The target is a thioredoxin domain-containing protein.

Target sequence: MNRIRFVKHIVGAALLAASAATFAGEVPFTQASFDQTVSSGRPAVVYLHASWCPTCRVQKPIVDRLSADPKLKQVTIFIADYDAEAKLKRELKVTQQSTFVVFKDGHEVARSTGQTQEATIRAVFEQAL

Starting minibinder sequence: SPLSREDRRYFRSLLREYYQYARQLAAAERSGGDPEEIEQLRQMIRLYREAYERRFARALRQQ

Here is the predicted structure of the unmutated complex.
């Protein structure tokens, strides 16, 4: 009679939750990883980026510095190709590259477009926390 | 016209951004805005002009 198997499943779930809390950094956008991050309540920023865009060229080094900042280590920064991510753009109603969309506790809390000052971009990213 | 659909999309986007910064600069100069903000807006306008010129040269080479 198999009455002992129920206890072993509870321990595994707790370890997975702890591991998810350490994920951070810049990652290429995929719909699956973005959906999983936001649905789990983890902080995230989606960056709609285009390599031909001068504003994005100013923004990208700032985003790279922010992604390495220990204060933002919990925030997953998704780099999304503005020219390729039609579904994402429709879902978020983003119509312009150089846009940040910020997520906290499973929902959008802020967005900005066209900002090029590090202090301003940092303030927007920190709303994920 | 030898311009591809992709090139036309990029030129339209570059011009849209250029006009947005040009409009912001004009407003800031009229209102006596922050000199540092005005200089940043002038730099962004220059970057968009250069990007337009660079993309136009690329389009000519691909003919």
């Amino acid at each position: 009679m198999n009455r002992i198997r129920f206890v072993k499943h509870i321990v595994g779930a707790a370890l997975l939750a702890a591991s998810a809390a350490t994920f951070a950094g810049e990652v290429p956008f995929t719909q699956a990883s973005f959906d999983q991050t936001v649905s789990s309540g983890r902080p995230a920023v989606v960056y709609l980026h285009a390599s031909w865009c001068p504003t994005c060229r100013v923004q990208k080094p700032i985003v790279d510095r922010l992604s390495a900042d220990p204060k933002l280590k919990q925030v997953t920064i998704f780099i999304a190709d503005y020219d390729a991510e039609a579904k994402l753009k429709r879902e978020l109603k983003v119509t312009q590259q150089s846009t940040f969309v910020v997520f906290k506790d499973g929902h959008e809390v802020a967005r900005s477009t066209g900002q090029t000052q590090e202090a301003t971009i940092r303030a927007v990213f920190e709303q994920a926390l | 016209s030898p311009l591809s659909r992709e090139d036309r999309r990029y030129f339209r986007s570059l011009l849209r951004e250029y006009y947005q910064y040009a409009r912001q600069l004009a407003a800031a100069e009229r209102s006596g805005g922050d000199p540092e903000e005005i200089e940043q807006l002038r730099q962004m306008i220059r970057l968009y002009r250069e990007a337009y010129e660079r993309r136009f040269a690329r389009a000519l080479r691909q003919q």

Nothing here has been measured: every structure and every outcome is a computed prediction.

Would you expect asparagine in place of Met44 to help this binder engage the target?

Result: Yes, it is predicted to help greatly. The starting design has no convincing placement on the target. Asn44, in the binder's second helix, hydrogen-bonds to target Thr55 and the backbone of target Gly114. Its amide can donate and accept hydrogen bonds, which probably supplies an anchor that methionine cannot. This design becomes the current lead.

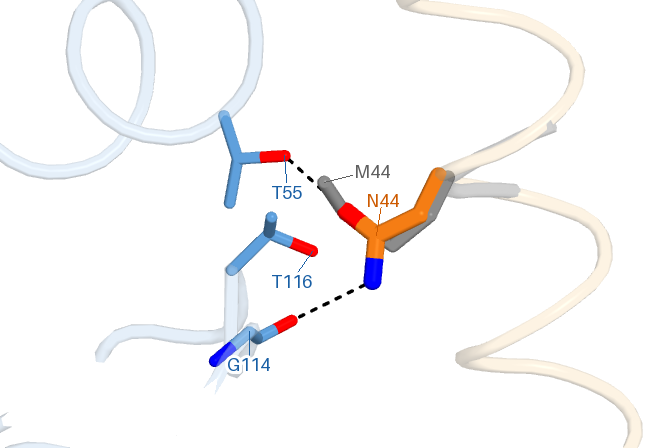
Asparagine (orange) in place of Met44 (gray), with target Thr55, Gly114 and Thr116 in blue and the old binder laid onto the new pose. The close-ups each come from a single predicted structure, whose polar contacts are dashed; a bond that most other predictions lack is treated as absent in the text.

Would histidine in place of Tyr19 make a stronger or a weaker candidate?

Result: Neither; the predictions are about equivalent. This first-helix position makes no lasting contact with the target with either ring, which may be why it matters little. Binder Glu17 picks up a contact with target Trp52, but the lead keeps Tyr19.

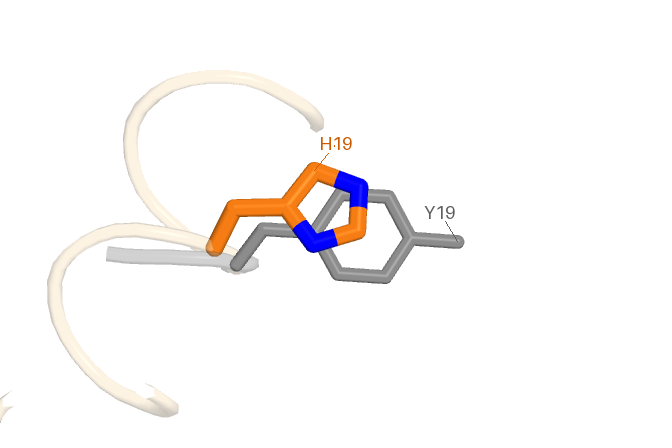
Histidine in place of Tyr19, with no target residue near enough to draw.

Does the design with histidine in place of Tyr48 retain less affinity than the current lead?

Result: No, its predicted affinity is about the same. From the second helix, both rings rest on target Pro54, but only tyrosine hydrogen-bonds to target Gln97. Binder Glu17 also loses its bond to target Gln96. New contacts may compensate, including a hydrogen bond from binder Tyr21 to target Thr55. The lead is unchanged.

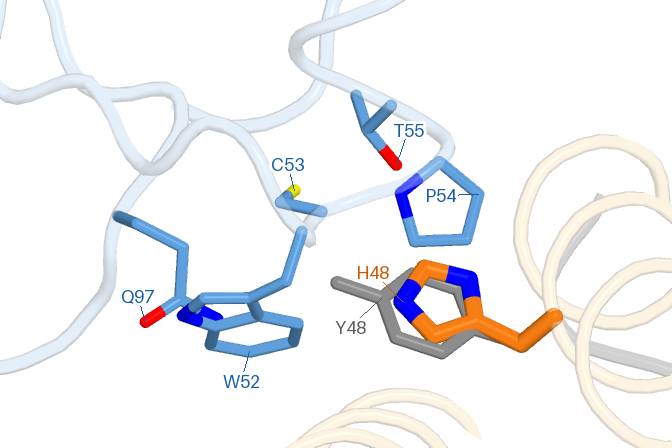
Histidine in place of Tyr48, near target Trp52, Pro54 and Gln97.

Is binding preserved, improved or reduced with asparagine in place of Gln20?

Result: Preserved, according to the prediction. Gln20, in the first helix, lies against target Gln96, while asparagine, one carbon shorter, only grazes it. That contact alone seems to contribute little here, and the swap is set aside.

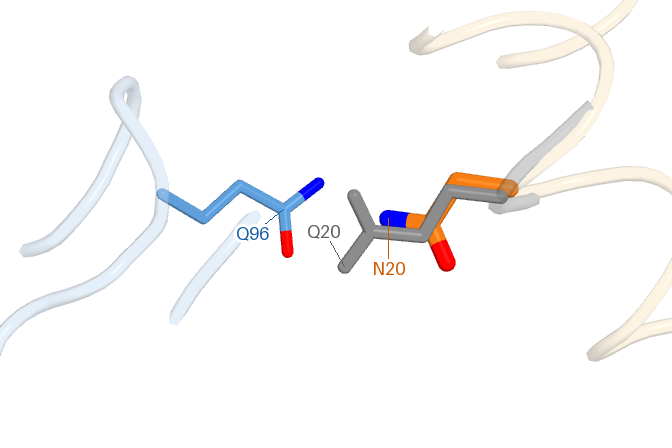
Asparagine in place of Gln20, beside target Gln96.

Should we expect aspartate in place of Asn44 to leave binding intact, or change it?

Result: Change it, and the prediction is far worse. Asn44 bonds to target Thr55 and the target's Gly114 backbone, whereas the aspartate design finds no reliable placement at all. The two side chains are nearly the same shape, but aspartate is charged and cannot donate a hydrogen bond, so this spot probably needs a neutral donor. Asn44 stays.

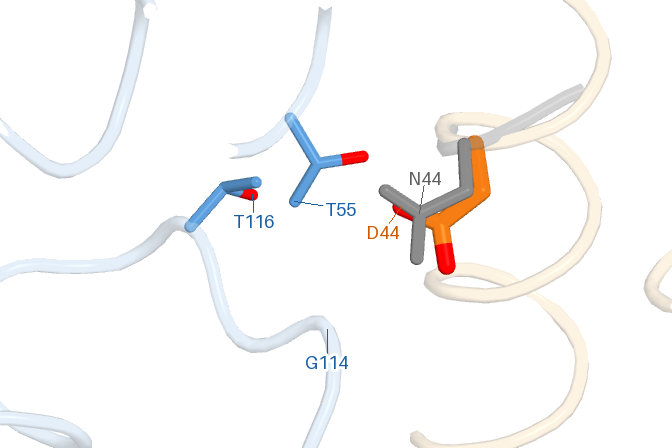
Aspartate in place of Asn44, laid onto the earlier design's pose, with target Thr55, Gly114 and Thr116.

Would you expect methionine in place of Tyr48 to help the binder engage?

Result: No, it is expected to hinder engagement. Methionine still touches target Pro54 but gives up the hydrogen bond to target Gln97. Histidine loses that bond harmlessly, so the cost may lie elsewhere: here binder Asn44 also loses its bond to target Thr55, and binder Leu14 leaves target Trp52. The swap is dropped.

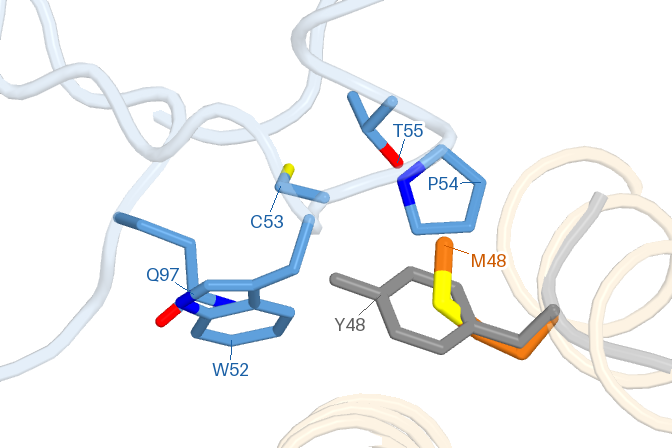
Methionine in place of Tyr48, near target Pro54, Thr55 and Gln97.

Would leucine in place of Asn44 make a stronger or a weaker candidate?

Result: Far weaker, by prediction. Leucine cannot make asparagine's hydrogen bonds and only brushes target Pro54, Val58 and Thr116. The binder shifts, and its Gln40 lets go of target Gly114. New bonds from binder Arg16 and Glu17 do not make up the difference. Similar size is apparently no substitute for the amide, and Asn44 remains.

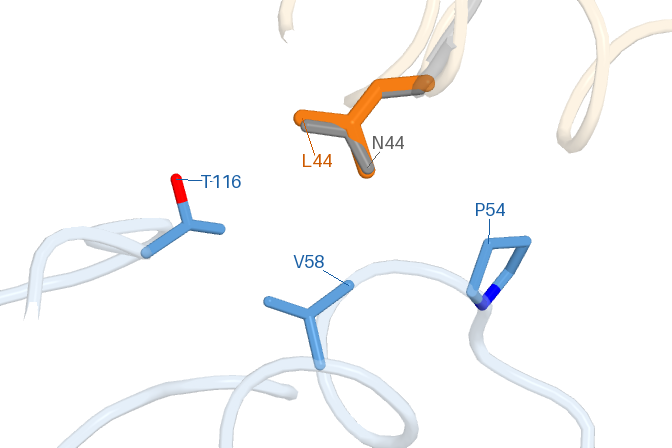
Leucine in place of Asn44, with target Pro54, Val58 and Thr116 and the old binder laid onto the new pose.

Does the design with asparagine in place of Ser13 retain less affinity than the current lead?

Result: No, it is predicted to hold more. Both residues sit against target Trp52 from the first helix. Around them, binder Glu17 and Tyr48 gain contact with that tryptophan as binder Leu14 loses it. The somewhat larger amide may give a better fit around the broad ring. Asn13 joins Asn44 in the current lead.

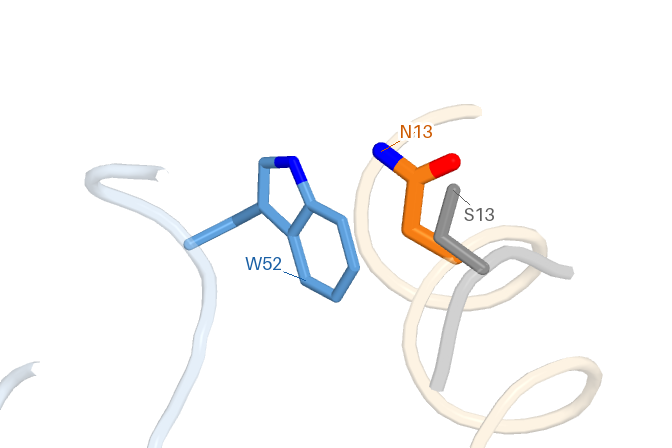
Asparagine in place of Ser13, beside target Trp52.

With Asn13 now in the binder, is binding preserved, improved or reduced by histidine in place of Tyr48?

Result: Predicted binding is again preserved. Histidine keeps target Pro54 but loses tyrosine's contact with target Trp52 and its bond to target Gln97. Binder Gln20 gains a hydrogen bond to the backbone of target Thr95, perhaps balancing the loss. The lead does not change.

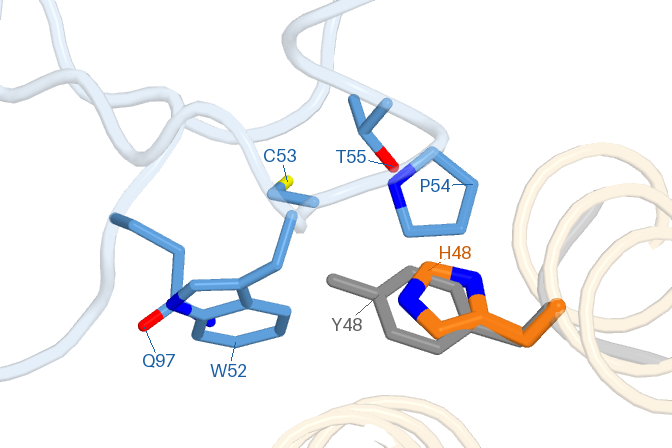
Histidine in place of Tyr48, with target Trp52, Pro54 and Gln97.

Should we expect aspartate in place of Glu17 to leave binding intact, or change it?

Result: It is predicted to leave it intact. The shorter acid, in the first helix, still touches target Trp52 and hydrogen-bonds to target Gln97, though no longer to target Gln96. Binder Tyr21 gains a bond to target Thr55. Glutamate's extra reach seems dispensable, but with nothing gained overall, Glu17 stays.

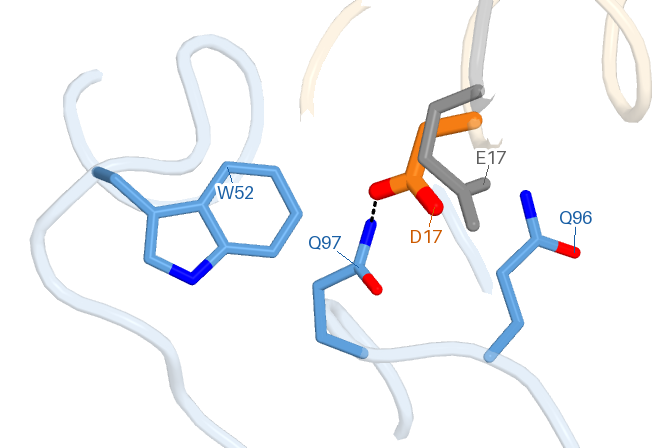
Aspartate in place of Glu17, near target Trp52, Gln96 and Gln97.

Would you expect histidine in place of Asn13 to help the binder engage?

Result: No, the prediction is that it hinders engagement. Both side chains lean on target Trp52 and nothing else changes, so the contacts do not explain the decline. The lead keeps Asn13.

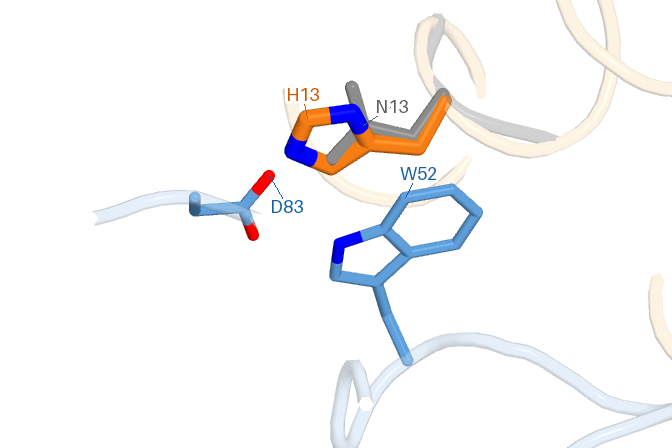
Histidine in place of Asn13, with target Trp52 and Asp83.

Would glutamate in place of Arg16 make a stronger or a weaker candidate?

Result: Neither; it is computed to be about equivalent. Arg16, in the first helix, only skims target Trp52, and glutamate finds no consistent partner. Tolerating a charge reversal suggests that this position lies at the edge of the interface. Arg16 is retained.

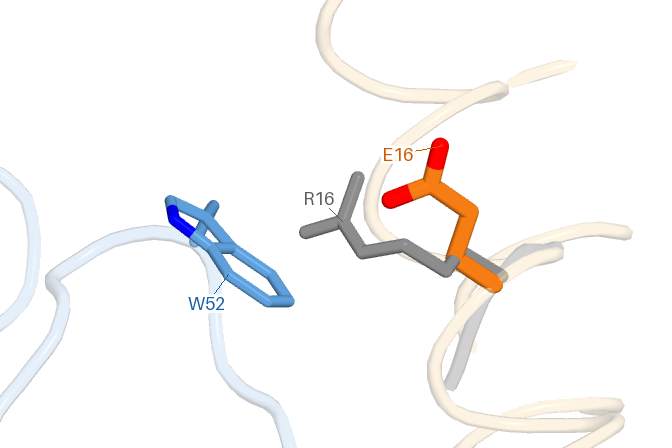
Glutamate in place of Arg16, near target Trp52.

Does the design with aspartate in place of Tyr48 retain less affinity than the current lead?

Result: No, its predicted affinity is higher. Aspartate gives up tyrosine's contacts with target Trp52 and Gln97 and hardly reaches target Pro54. Binder Glu17 loses its bond to target Gln96, but binder Gln20 now lies against that residue and hydrogen-bonds to the target's Gln97 and Thr95 backbone. A short, polar side chain may let the first helix settle in a way that the rings and greasy methionine do not. Asp48 is carried into the current lead.

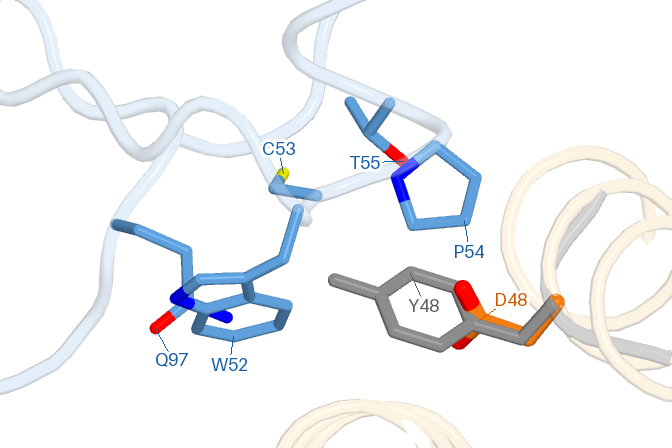
Aspartate in place of Tyr48, near target Trp52, Pro54 and Gln97.

Is binding preserved, improved or reduced with histidine in place of Glu17?

Result: Reduced, as modelled. Histidine keeps the contact with target Trp52 and the bond to target Gln97, and also reaches target Cys53. However, binder Gln20, Tyr21 and Asn44 lose hydrogen bonds to target Gln97, Ser98 and Thr55, respectively. Fitting the ring in seems to disturb the surrounding network, and the swap is discarded.

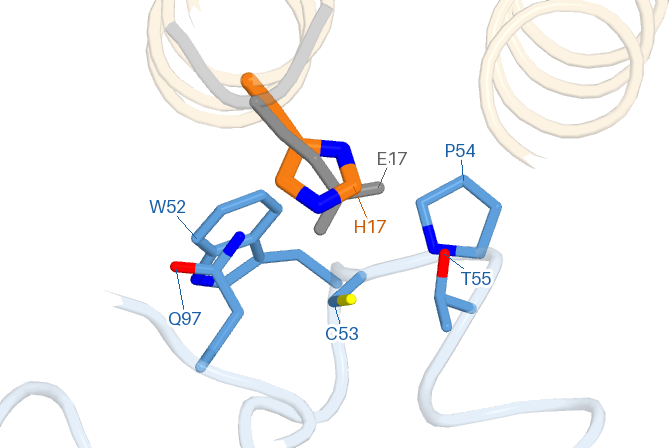
Histidine in place of Glu17, with target Trp52, Cys53 and Gln97.

Should we expect lysine in place of Glu17 to leave binding intact, or change it?

Result: Change it, with a large predicted loss. Lysine stretches along target Trp52, Cys53 and Pro54, bonding to target Thr55 instead of Gln97. The binder moves, its Gln20 loses the bonds to target Thr95 and Gln97, and its Tyr21 loses the bond to target Thr55. Length, positive charge or both could be responsible. Glu17 stays.

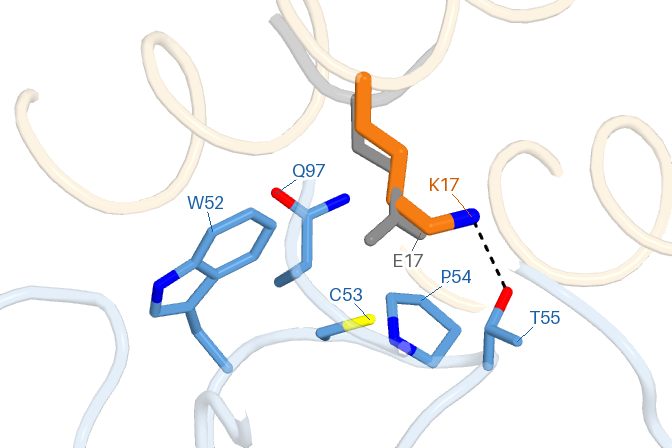
Lysine in place of Glu17, with target Trp52, Cys53, Pro54 and Thr55.

Would you expect threonine in place of Leu14 to help the binder engage?

Result: No, predicted engagement seems unaffected. Like leucine, threonine meets target Pro54 from the first helix, so a smaller side chain appears sufficient. Binder Gln20 loses its bond to the target's Thr95 backbone at no evident cost. The lead keeps Leu14.

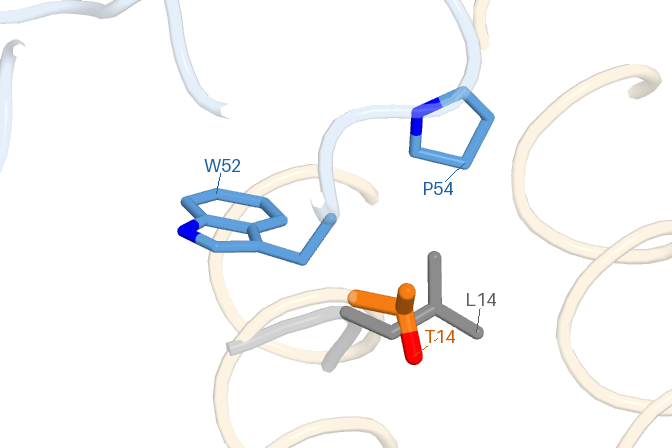
Threonine in place of Leu14, beside target Trp52 and Pro54.

Would alanine in place of Glu17 make a stronger or a weaker candidate?

Result: Neither; the prediction is much the same. Alanine still touches target Trp52 but cannot bond to target Gln97. Binder Gln20 and Tyr21 also lose hydrogen bonds, while binder Asn44 and Asp48 nestle against target Gly114 and Pro54, respectively. The acid appears optional, which suggests that histidine and lysine suffer from what they add. The lead is unchanged.

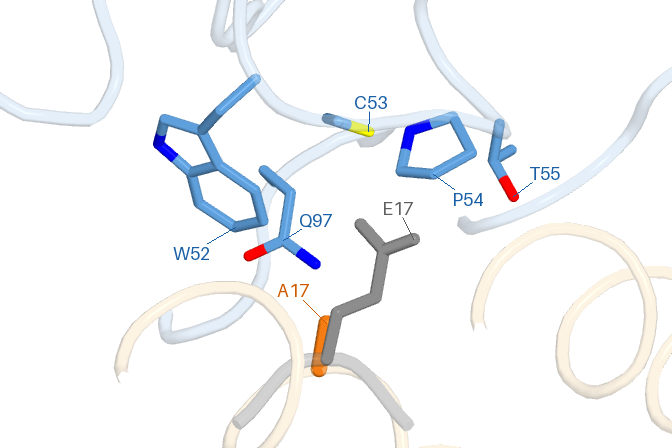
Alanine in place of Glu17, near target Trp52 and Gln97.

Does the design with phenylalanine in place of Leu14 retain less affinity than the current lead?

Result: Yes, it is predicted to retain less. The ring keeps leucine's contact with target Pro54 and adds target Trp52, while binder Gln20 loses its bond to the target's Thr95 backbone. The threonine design loses that bond without penalty, so bulk is a likelier cause, though the contacts do not settle it. Leu14 stays.

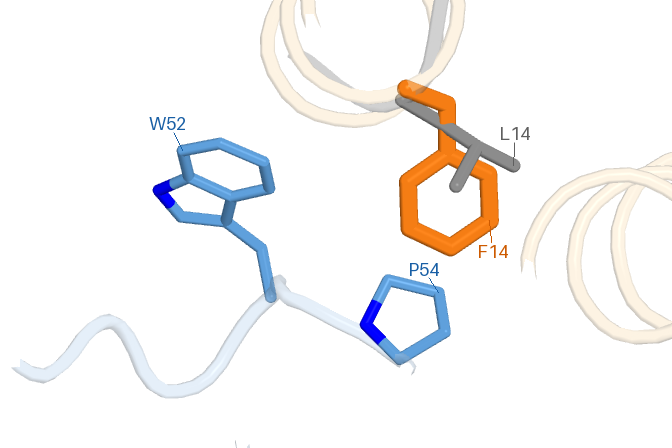
Phenylalanine in place of Leu14, beside target Trp52 and Pro54.

The best design overall carries asparagine in place of Ser13, asparagine in place of Met44 and aspartate in place of Tyr48. It is predicted to bind far better than the start, with a confidently modelled interface.

Final sequence: SPLSREDRRYFRNLLREYYQYARQLAAAERSGGDPEEIEQLRQNIRLDREAYERRFARALRQQ

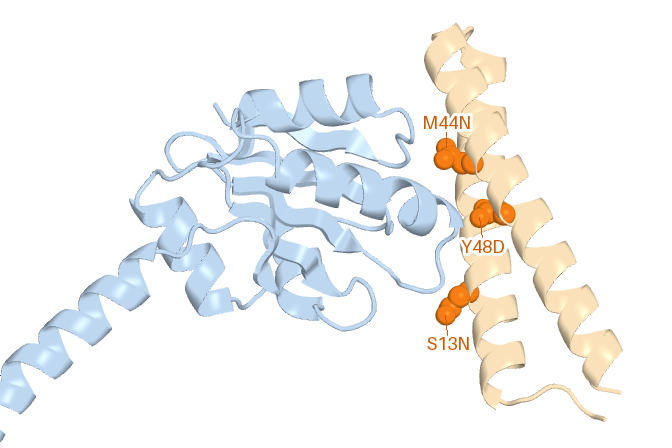
The final complex, with the target pale blue, the binder pale orange and its changed side chains, Asn13, Asn44 and Asp48, as orange spheres.

Against this target, the predictions favor a neutral amide at binder position 44 above all, hydrogen-bonding to the target's Thr55 and Gly114 backbone. Other neutral, polar side chains extend that network. Binder Gln40 bonds to target Gly114 and Thr116, binder Tyr21 to target Thr55 and Ser98, and binder Gln20 and Gln24 to the target loop from Thr95 to Gln97. Alongside them, binder Tyr10, Asn13, Arg16 and Glu17 gather around target Trp52, binder Leu14 and Ala51 cover target Pro54, and binder Leu47 meets target Val58.

Near the target's Trp52 and Pro54, the predictions favor modest size in the binder: asparagine at 13, leucine or threonine at 14, an acid or alanine at 17, and aspartate at 48. They argue against histidine at 13, phenylalanine at 14, histidine and especially lysine at 17, methionine at 48, and aspartate, leucine or methionine at 44. A side chain that touches more of the target can still make a poorer predicted binder, so judge each swap by what happens to its neighbors too.